Student: The target is a carrier domain-containing protein from a Planctomycetota bacterium. Its site is a largely helical surface mixing hydrophobic and charged side chains.

The target sequence is MVSVSQVALMIEEAIQAVPGSVDDSIRLGNLDGWDSMGLVIFIELVKEKAGAELSVHGLRACGSCADVQQLILAADSN

The starting minibinder is SPSPISTKAMRELVEDLDEKEALKFYKEQLKKVEKLIRQGKRVKMLKAIRASLALAVKERLKQVRAA

This is the structural model for those sequences.
């Protein structure tokens, strides 16, 4: 089960942000680097770490780390 | 070698674009991924993404030229 904090860490890794710069409450639309390339890298990381396969479409609908967590949990249960 | 996951994601990113727009988009993403590879983190994964982009560019060039 992935936590919201773990999502934030994976986003941080995907966009190569300064450690600690992505917290649980950040609005993803305000995050520099959460762009098309960042989404592709994140999809790869989630597959690698959690085995879940996400879509670009699903991720674009997410505004928060909690939204992303729910997307991952939904993909994992299917 | 190309990543199947990245290949699918790249197709999703351009599904609303025409062939010339998609080609321009992929070329822009190639520049971004080359920059990220030079930073030295997760280079194996990034090279797989780059391979997926390069294949997408090659296939789009065939379609543009055939039209």
């Amino acid at each position: 089960m992935v936590s919201v904090s773990q999502v934030a860490l994976m986003i941080e890794e995907a966009i190569q942000a300064v450690p600690g710069s992505v917290d649980d409450s950040i609005r993803l639309g305000n995050l520099d680097g959460w762009d098309s390339m960042g989404l592709v890298i994140f999809i790869e990381l989630v597959k690698e770490k959690a085995g879940a396969e996400l879509s670009v479409h699903g991720l674009r609908a997410c505004g928060s780390c909690a939204d992303v967590q729910q997307l991952i949990l939904a993909a994992d249960s299917n | 070698s190309p990543s199947p996951i990245s290949t699918k994601a790249m197709r999703e990113l351009v599904e609303d674009l025409d062939e010339k727009e998609a080609l321009k988009f992929y070329k822009e993403q190639l520049k971004k991924v080359e920059k990220l590879i030079r930073q030295g983190k997760r280079v194996k994964m990034l090279k797989a993404i780059r391979a997926s982009l390069a294949l997408a560019v090659k296939e789009r060039l065939k379609q543009v030229r055939a039209a």

Tutor: Its three helices meet the target's Met37, Val40 and Ile41, near acidic Glu13, Asp35, Glu44 and Glu48. Every structure and binding verdict here comes from computation rather than experiment. We compare each mutant with the incumbent, the best design so far.

Student: What does L46F do?

Tutor: Predicted affinity holds steady. In the binder's third helix, phenylalanine rests against the target's Ile41 just as leucine does, with no apparent benefit from the ring. The starting design stays.

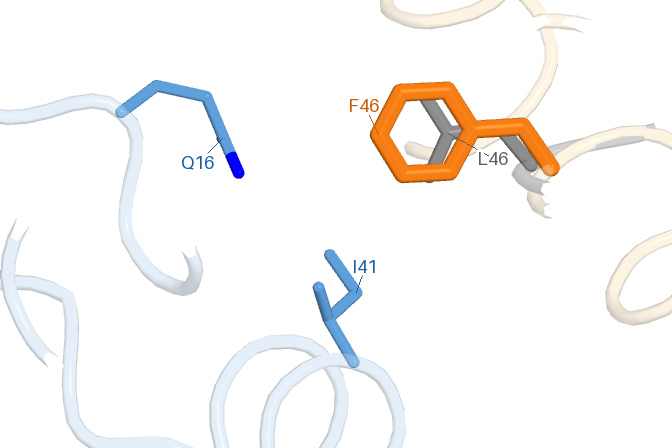
L46F near the target's Gln16 and Ile41, with old side chains gray, new ones orange and target residues blue. Only one of the repeated predictions is pictured each time, with dashes for its possible hydrogen bonds; a bond that most other predictions lack is treated as absent in the text.

Student: And E12D, E15R and V33I together?

Tutor: Predicted affinity rises, making this the incumbent. In the first helix, the shorter Asp12 still touches the target's Val56 but loses its backbone hydrogen bond and the Ser55 contact. Arg15 has no steady partner. Ile33 only grazes the target's Met37, which binder Met10 now reaches. These contacts don't explain the gain.

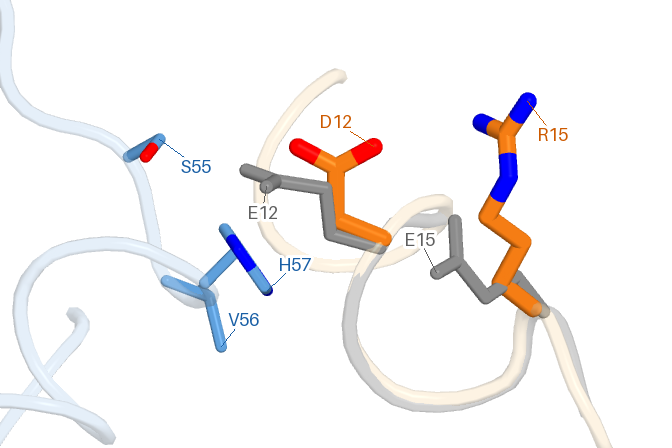
E12D and E15R near the target's Ser55, Val56 and His57.

Student: What about F25T, Q39Y and I49V?

Tutor: Predicted affinity falls sharply. Thr25, in the second helix, loses the target's Ser36, while Tyr39 retains Gln16. Val49, in the third, keeps Val40 but gives up Ile41 and Glu44. Thinner packing may contribute, but no mutation is isolated.

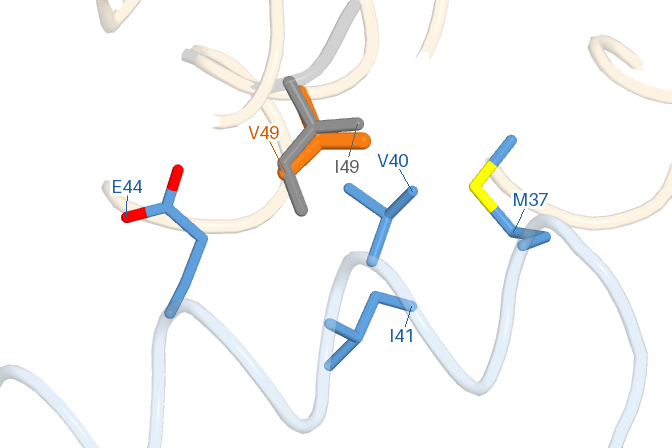
I49V beside the target's Met37, Val40, Ile41 and Glu44.

Student: How do Q29R, Q39E and L53F fare?

Tutor: This mutant is less likely to bind, by the model. Arg29, in the second helix, adds a hydrogen bond to the target's Ser36, but Glu39 hardly reaches Gln16, and Phe53 loses leucine's faint touch on Met37. An extra negative charge may also suit this acidic target poorly.

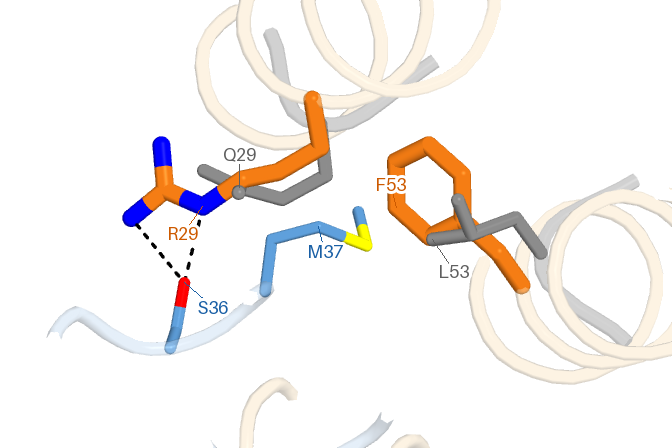
Q29R and L53F near the target's Ser36 and Met37.

Student: Suppose we make L13N, L36N and Q39W.

Tutor: Predicted affinity decreases steeply, and no reliable bound arrangement emerges. In the incumbent, binder Leu13 lies against the target's Ser36 and Val56. Swapping leucines for polar asparagines could weaken the interface or the fold, though the bulky tryptophan is also a suspect.

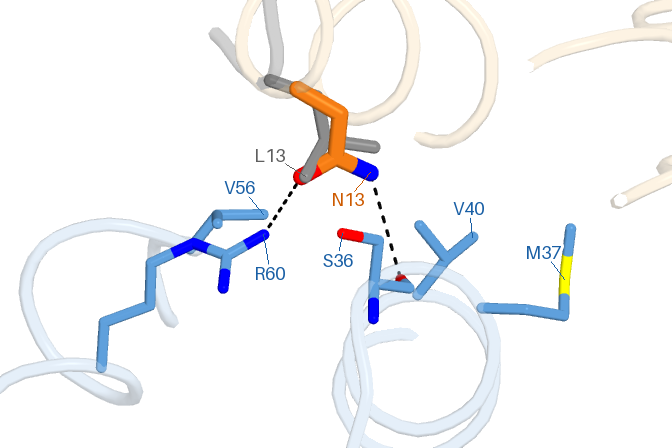
L13N with the target's Ser36, Met37, Val40, Val56 and Arg60.

Student: And M10F alone?

Tutor: There is no real change in predicted affinity. The ring covers the target's Met37 and Val40 from the first helix, as methionine does, so either hydrophobic side chain seems to fit. The incumbent stands.

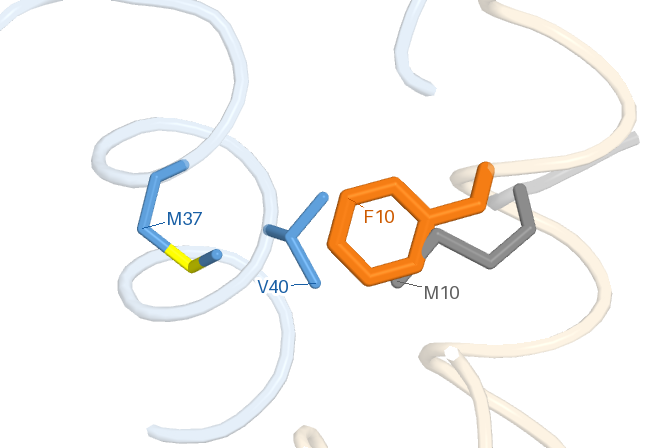
M10F beside the target's Met37 and Val40.

Student: What if M10F comes with D12E and I33V?

Tutor: Predicted affinity increases, and all three carry forward. Phe10 covers the same patch, the restored Glu12 makes a backbone hydrogen bond with the target's His57, and the restored Val33 settles against Met37. Binder Lys8 also gains a salt bridge to Glu53. Since M10F alone is neutral, the reversions seem to matter, perhaps in concert with it.

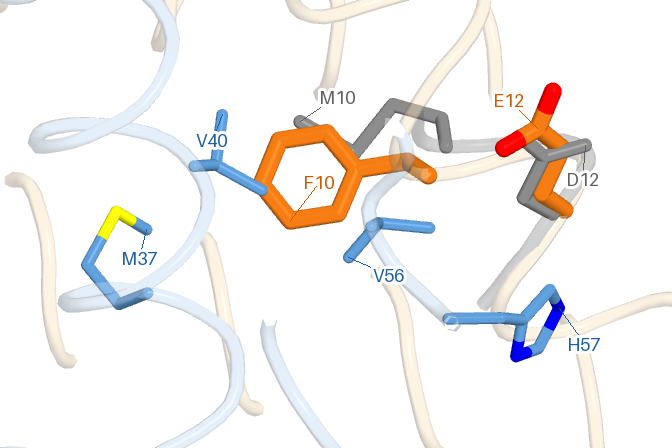
M10F and D12E with the target's Met37, Val40, Val56 and His57.

Student: What happens with F10W, L13V and M45K?

Tutor: By the model, binding becomes far less likely. Yet Trp10 extends to the target's Ser36, Val13 keeps leucine's partners, and Lys45, in the third helix, adds a salt bridge to Glu48. Binder Gln39 and Ile49 do lose Gln16 and Met37, respectively, but the contacts hardly explain so large a drop.

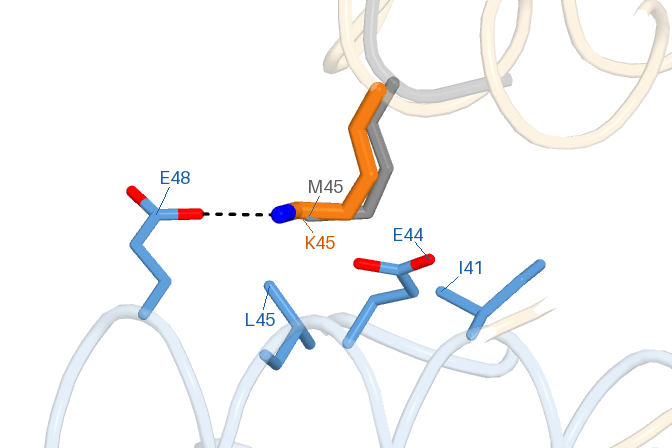
M45K among the target's Ile41, Glu44, Leu45 and Glu48.

Student: And L55K?

Tutor: Predicted affinity stays level. Neither side chain at this third-helix position has a lasting target contact, which probably explains the indifference. The incumbent remains.

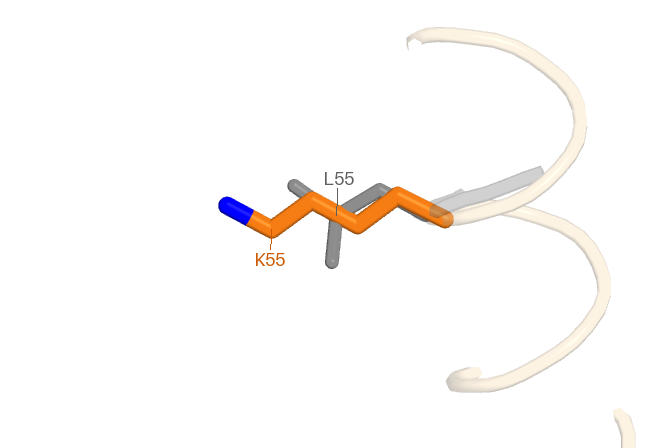
L55K, with no target residue close enough to draw.

Student: How about A9I, Q29M and L36R?

Tutor: The mutant is about as likely to bind, by the model, and isn't kept. Ile9 trades the target's Val40 for Ile43 and Val56, Met29 sits closer against Ser36 and Met37, and Arg36 hydrogen-bonds to Ala14's backbone. Binder Phe10, Glu12 and Leu13 each lose a contact, perhaps cancelling those gains.

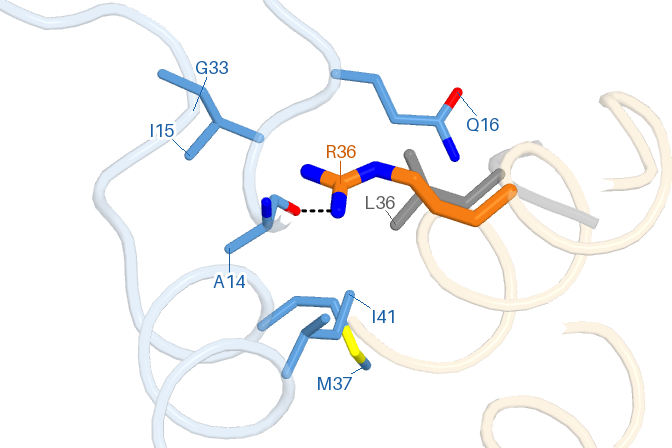
L36R near the target's Ala14, Ile15 and Gln16.

Student: What do K8R, F10L and M45R give?

Tutor: Predicted affinity falls. Arg8 exchanges the salt bridge with the target's Glu53 for a hydrogen bond to Leu54's backbone. The smaller Leu10 only brushes Met37 and Val40. Arg45 pairs with Glu48 but no longer lies against Glu44. Again, a new salt bridge doesn't guarantee improvement.

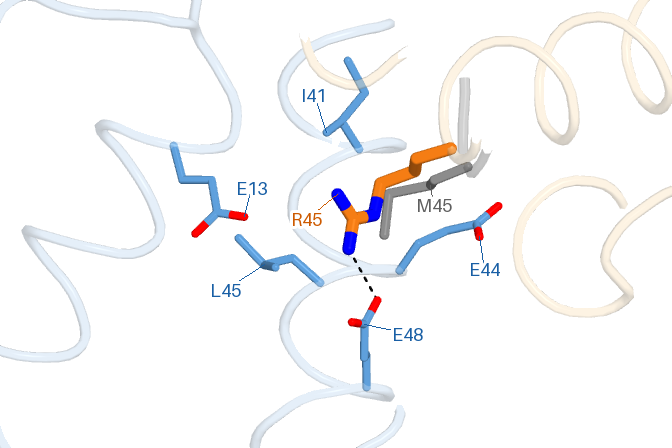
M45R near the target's Glu44, Leu45 and Glu48.

Student: And Q29N by itself?

Tutor: Predicted affinity rises, so this becomes the incumbent. Glutamine only skims the target's Ser36 and Met37, whereas asparagine nestles against Met37. Binder Lys32 now rests on Asp35 and Met37, and Ser6 regains its hydrogen bond to Glu44, although Lys8 loses its salt bridge. The shorter amide may let the second helix sit more snugly.

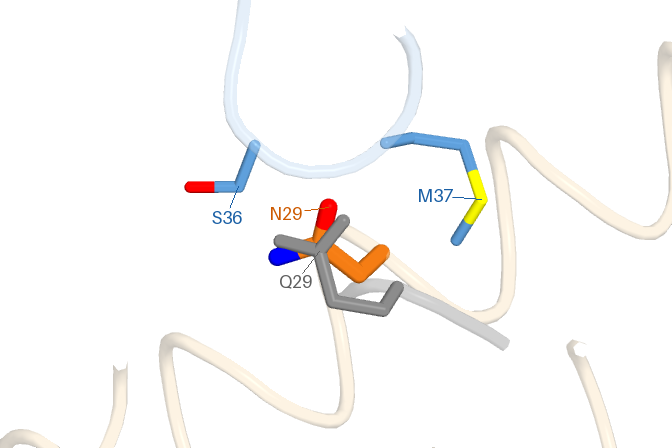
Q29N beside the target's Ser36 and Met37.

Student: What about N29D, V33G and Q39Y?

Tutor: A large decrease in predicted affinity follows, with no trustworthy placement of the binder. The incumbent's Asn29 and Val33 both touch the target's Met37. Aspartate would bring charge to that greasy side chain, and glycine removes packing and can loosen a helix. Tyr39 may contribute too.

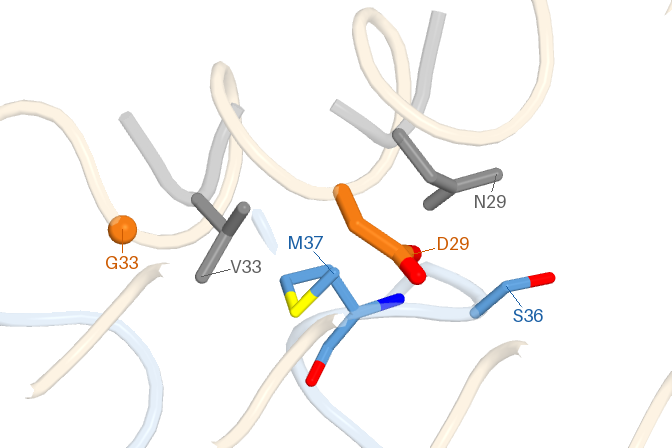
N29D and V33G, laid onto the earlier design's pose, near the target's Ser36 and Met37.

Student: And S6A, Q39R and R42H?

Tutor: Predicted affinity barely moves, leaving the incumbent in place. Ala6 loses the hydrogen bond to the target's Glu44, while Arg39 gains one to Gln16's backbone. In the binder's loop, His42 replaces arginine's salt bridges to Glu13 and Glu48 with a hydrogen bond to Glu13. It also avoids the like charge of Lys49, which may compensate.

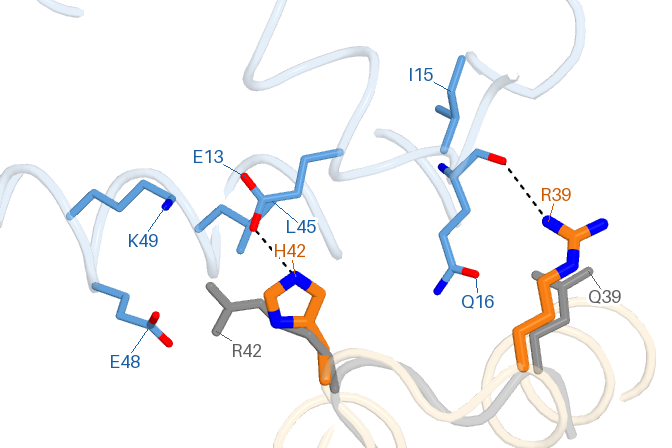
R42H and Q39R with the target's Glu13, Gln16, Glu48 and Lys49.

Student: How do F10M, Q39M and I49V compare?

Tutor: They leave predicted affinity essentially unchanged and aren't adopted. Met10 still covers the target's Met37 and Val40, and Met39 keeps Gln16. Val49 again gives up Ile41 and Glu44, so that loss can be tolerated, at least in this combination.

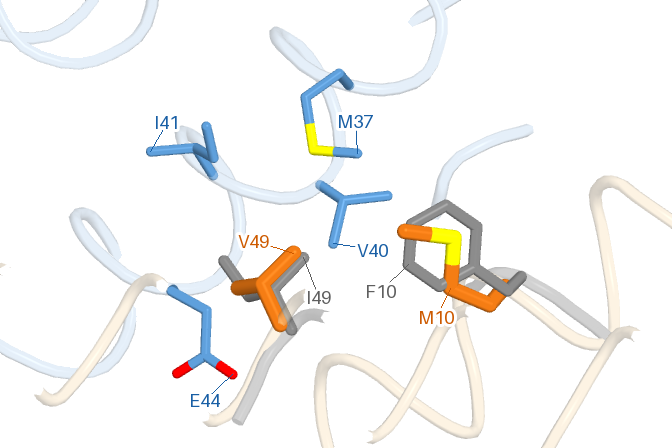
I49V and F10M near the target's Met37, Val40, Ile41 and Glu44.

Student: What comes of F10V, R42I and L53V?

Tutor: Predicted affinity falls a long way. Val10 reaches the target's Val40 but not Met37. Ile42 loses the salt bridges and cannot hydrogen-bond to Glu13 through its side chain. Val53 grazes Met37, as leucine does. Lost packing and lost polar contact are both plausible causes.

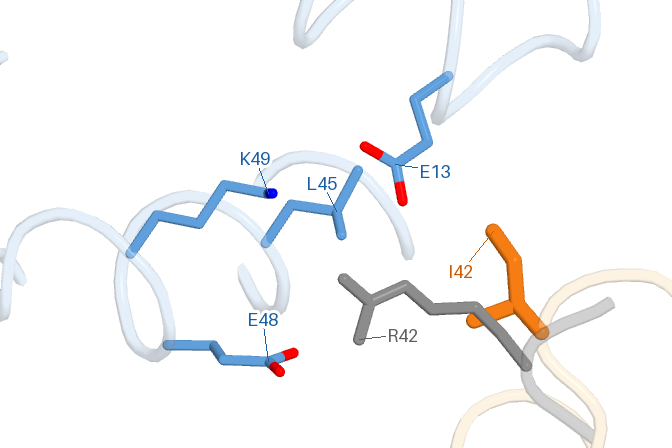
R42I with the target's Glu13, Leu45, Glu48 and Lys49.

Student: And F25M, R42N and L53M?

Tutor: Predicted affinity is much the same, so the incumbent holds. Met25 lets go of the target's Ser36, while Met53 gains a firmer contact with Met37. Asn42, like histidine, hydrogen-bonds to Glu13, suggesting that a polar partner there can stand in for the salt bridges.

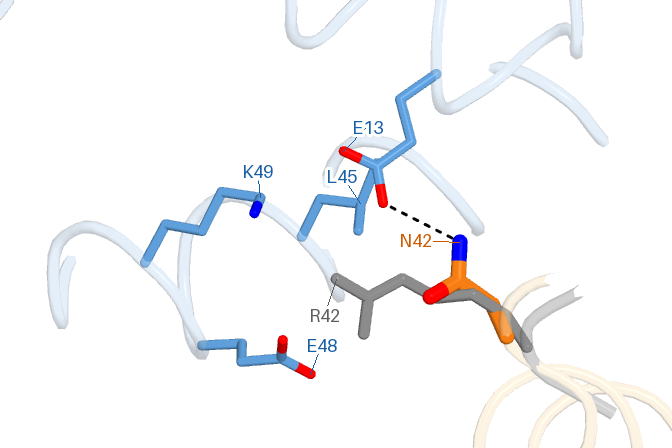
R42N with the target's Glu13, Leu45, Glu48 and Lys49.

Student: Which design comes out best?

Tutor: The one carrying M10F, E15R and Q29N. It is far more likely to bind than the start, by the model, and its predicted interface is confident.

Its sequence is SPSPISTKAFRELVRDLDEKEALKFYKENLKKVEKLIRQGKRVKMLKAIRASLALAVKERLKQVRAA

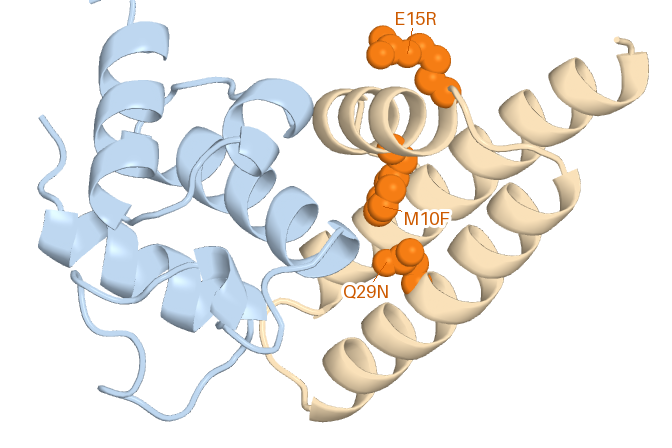
The final complex, target pale blue and binder pale orange, with side chains that differ from the start as orange spheres.

Student: So what does this target want from a binder?

Tutor: The predictions favor covering its Met37, Val40 and Ile41 with hydrophobic side chains: phenylalanine or methionine at binder position 10, valine at 33, leucine or phenylalanine at 46, and isoleucine or sometimes valine at 49. Asn29 beside Met37 is the only improvement traced to a single mutation. The best design also sets Leu13 against the target's Val56 and Met45 against Leu45.

Around that patch, they favor a hydrogen-bond donor at binder position 42 for the target's Glu13. Binder Lys32 pairs with Asp35, and Ser3 and Ser6 with Glu44, though Ser6 appears replaceable.

They argue against shrinking binder Leu13, putting leucine, valine or tryptophan at 10, aromatics or glutamate at 39, positive charge at 45, isoleucine at 42, or Asp29 with Gly33. Those warnings all come from combined mutations, so each remains an inference.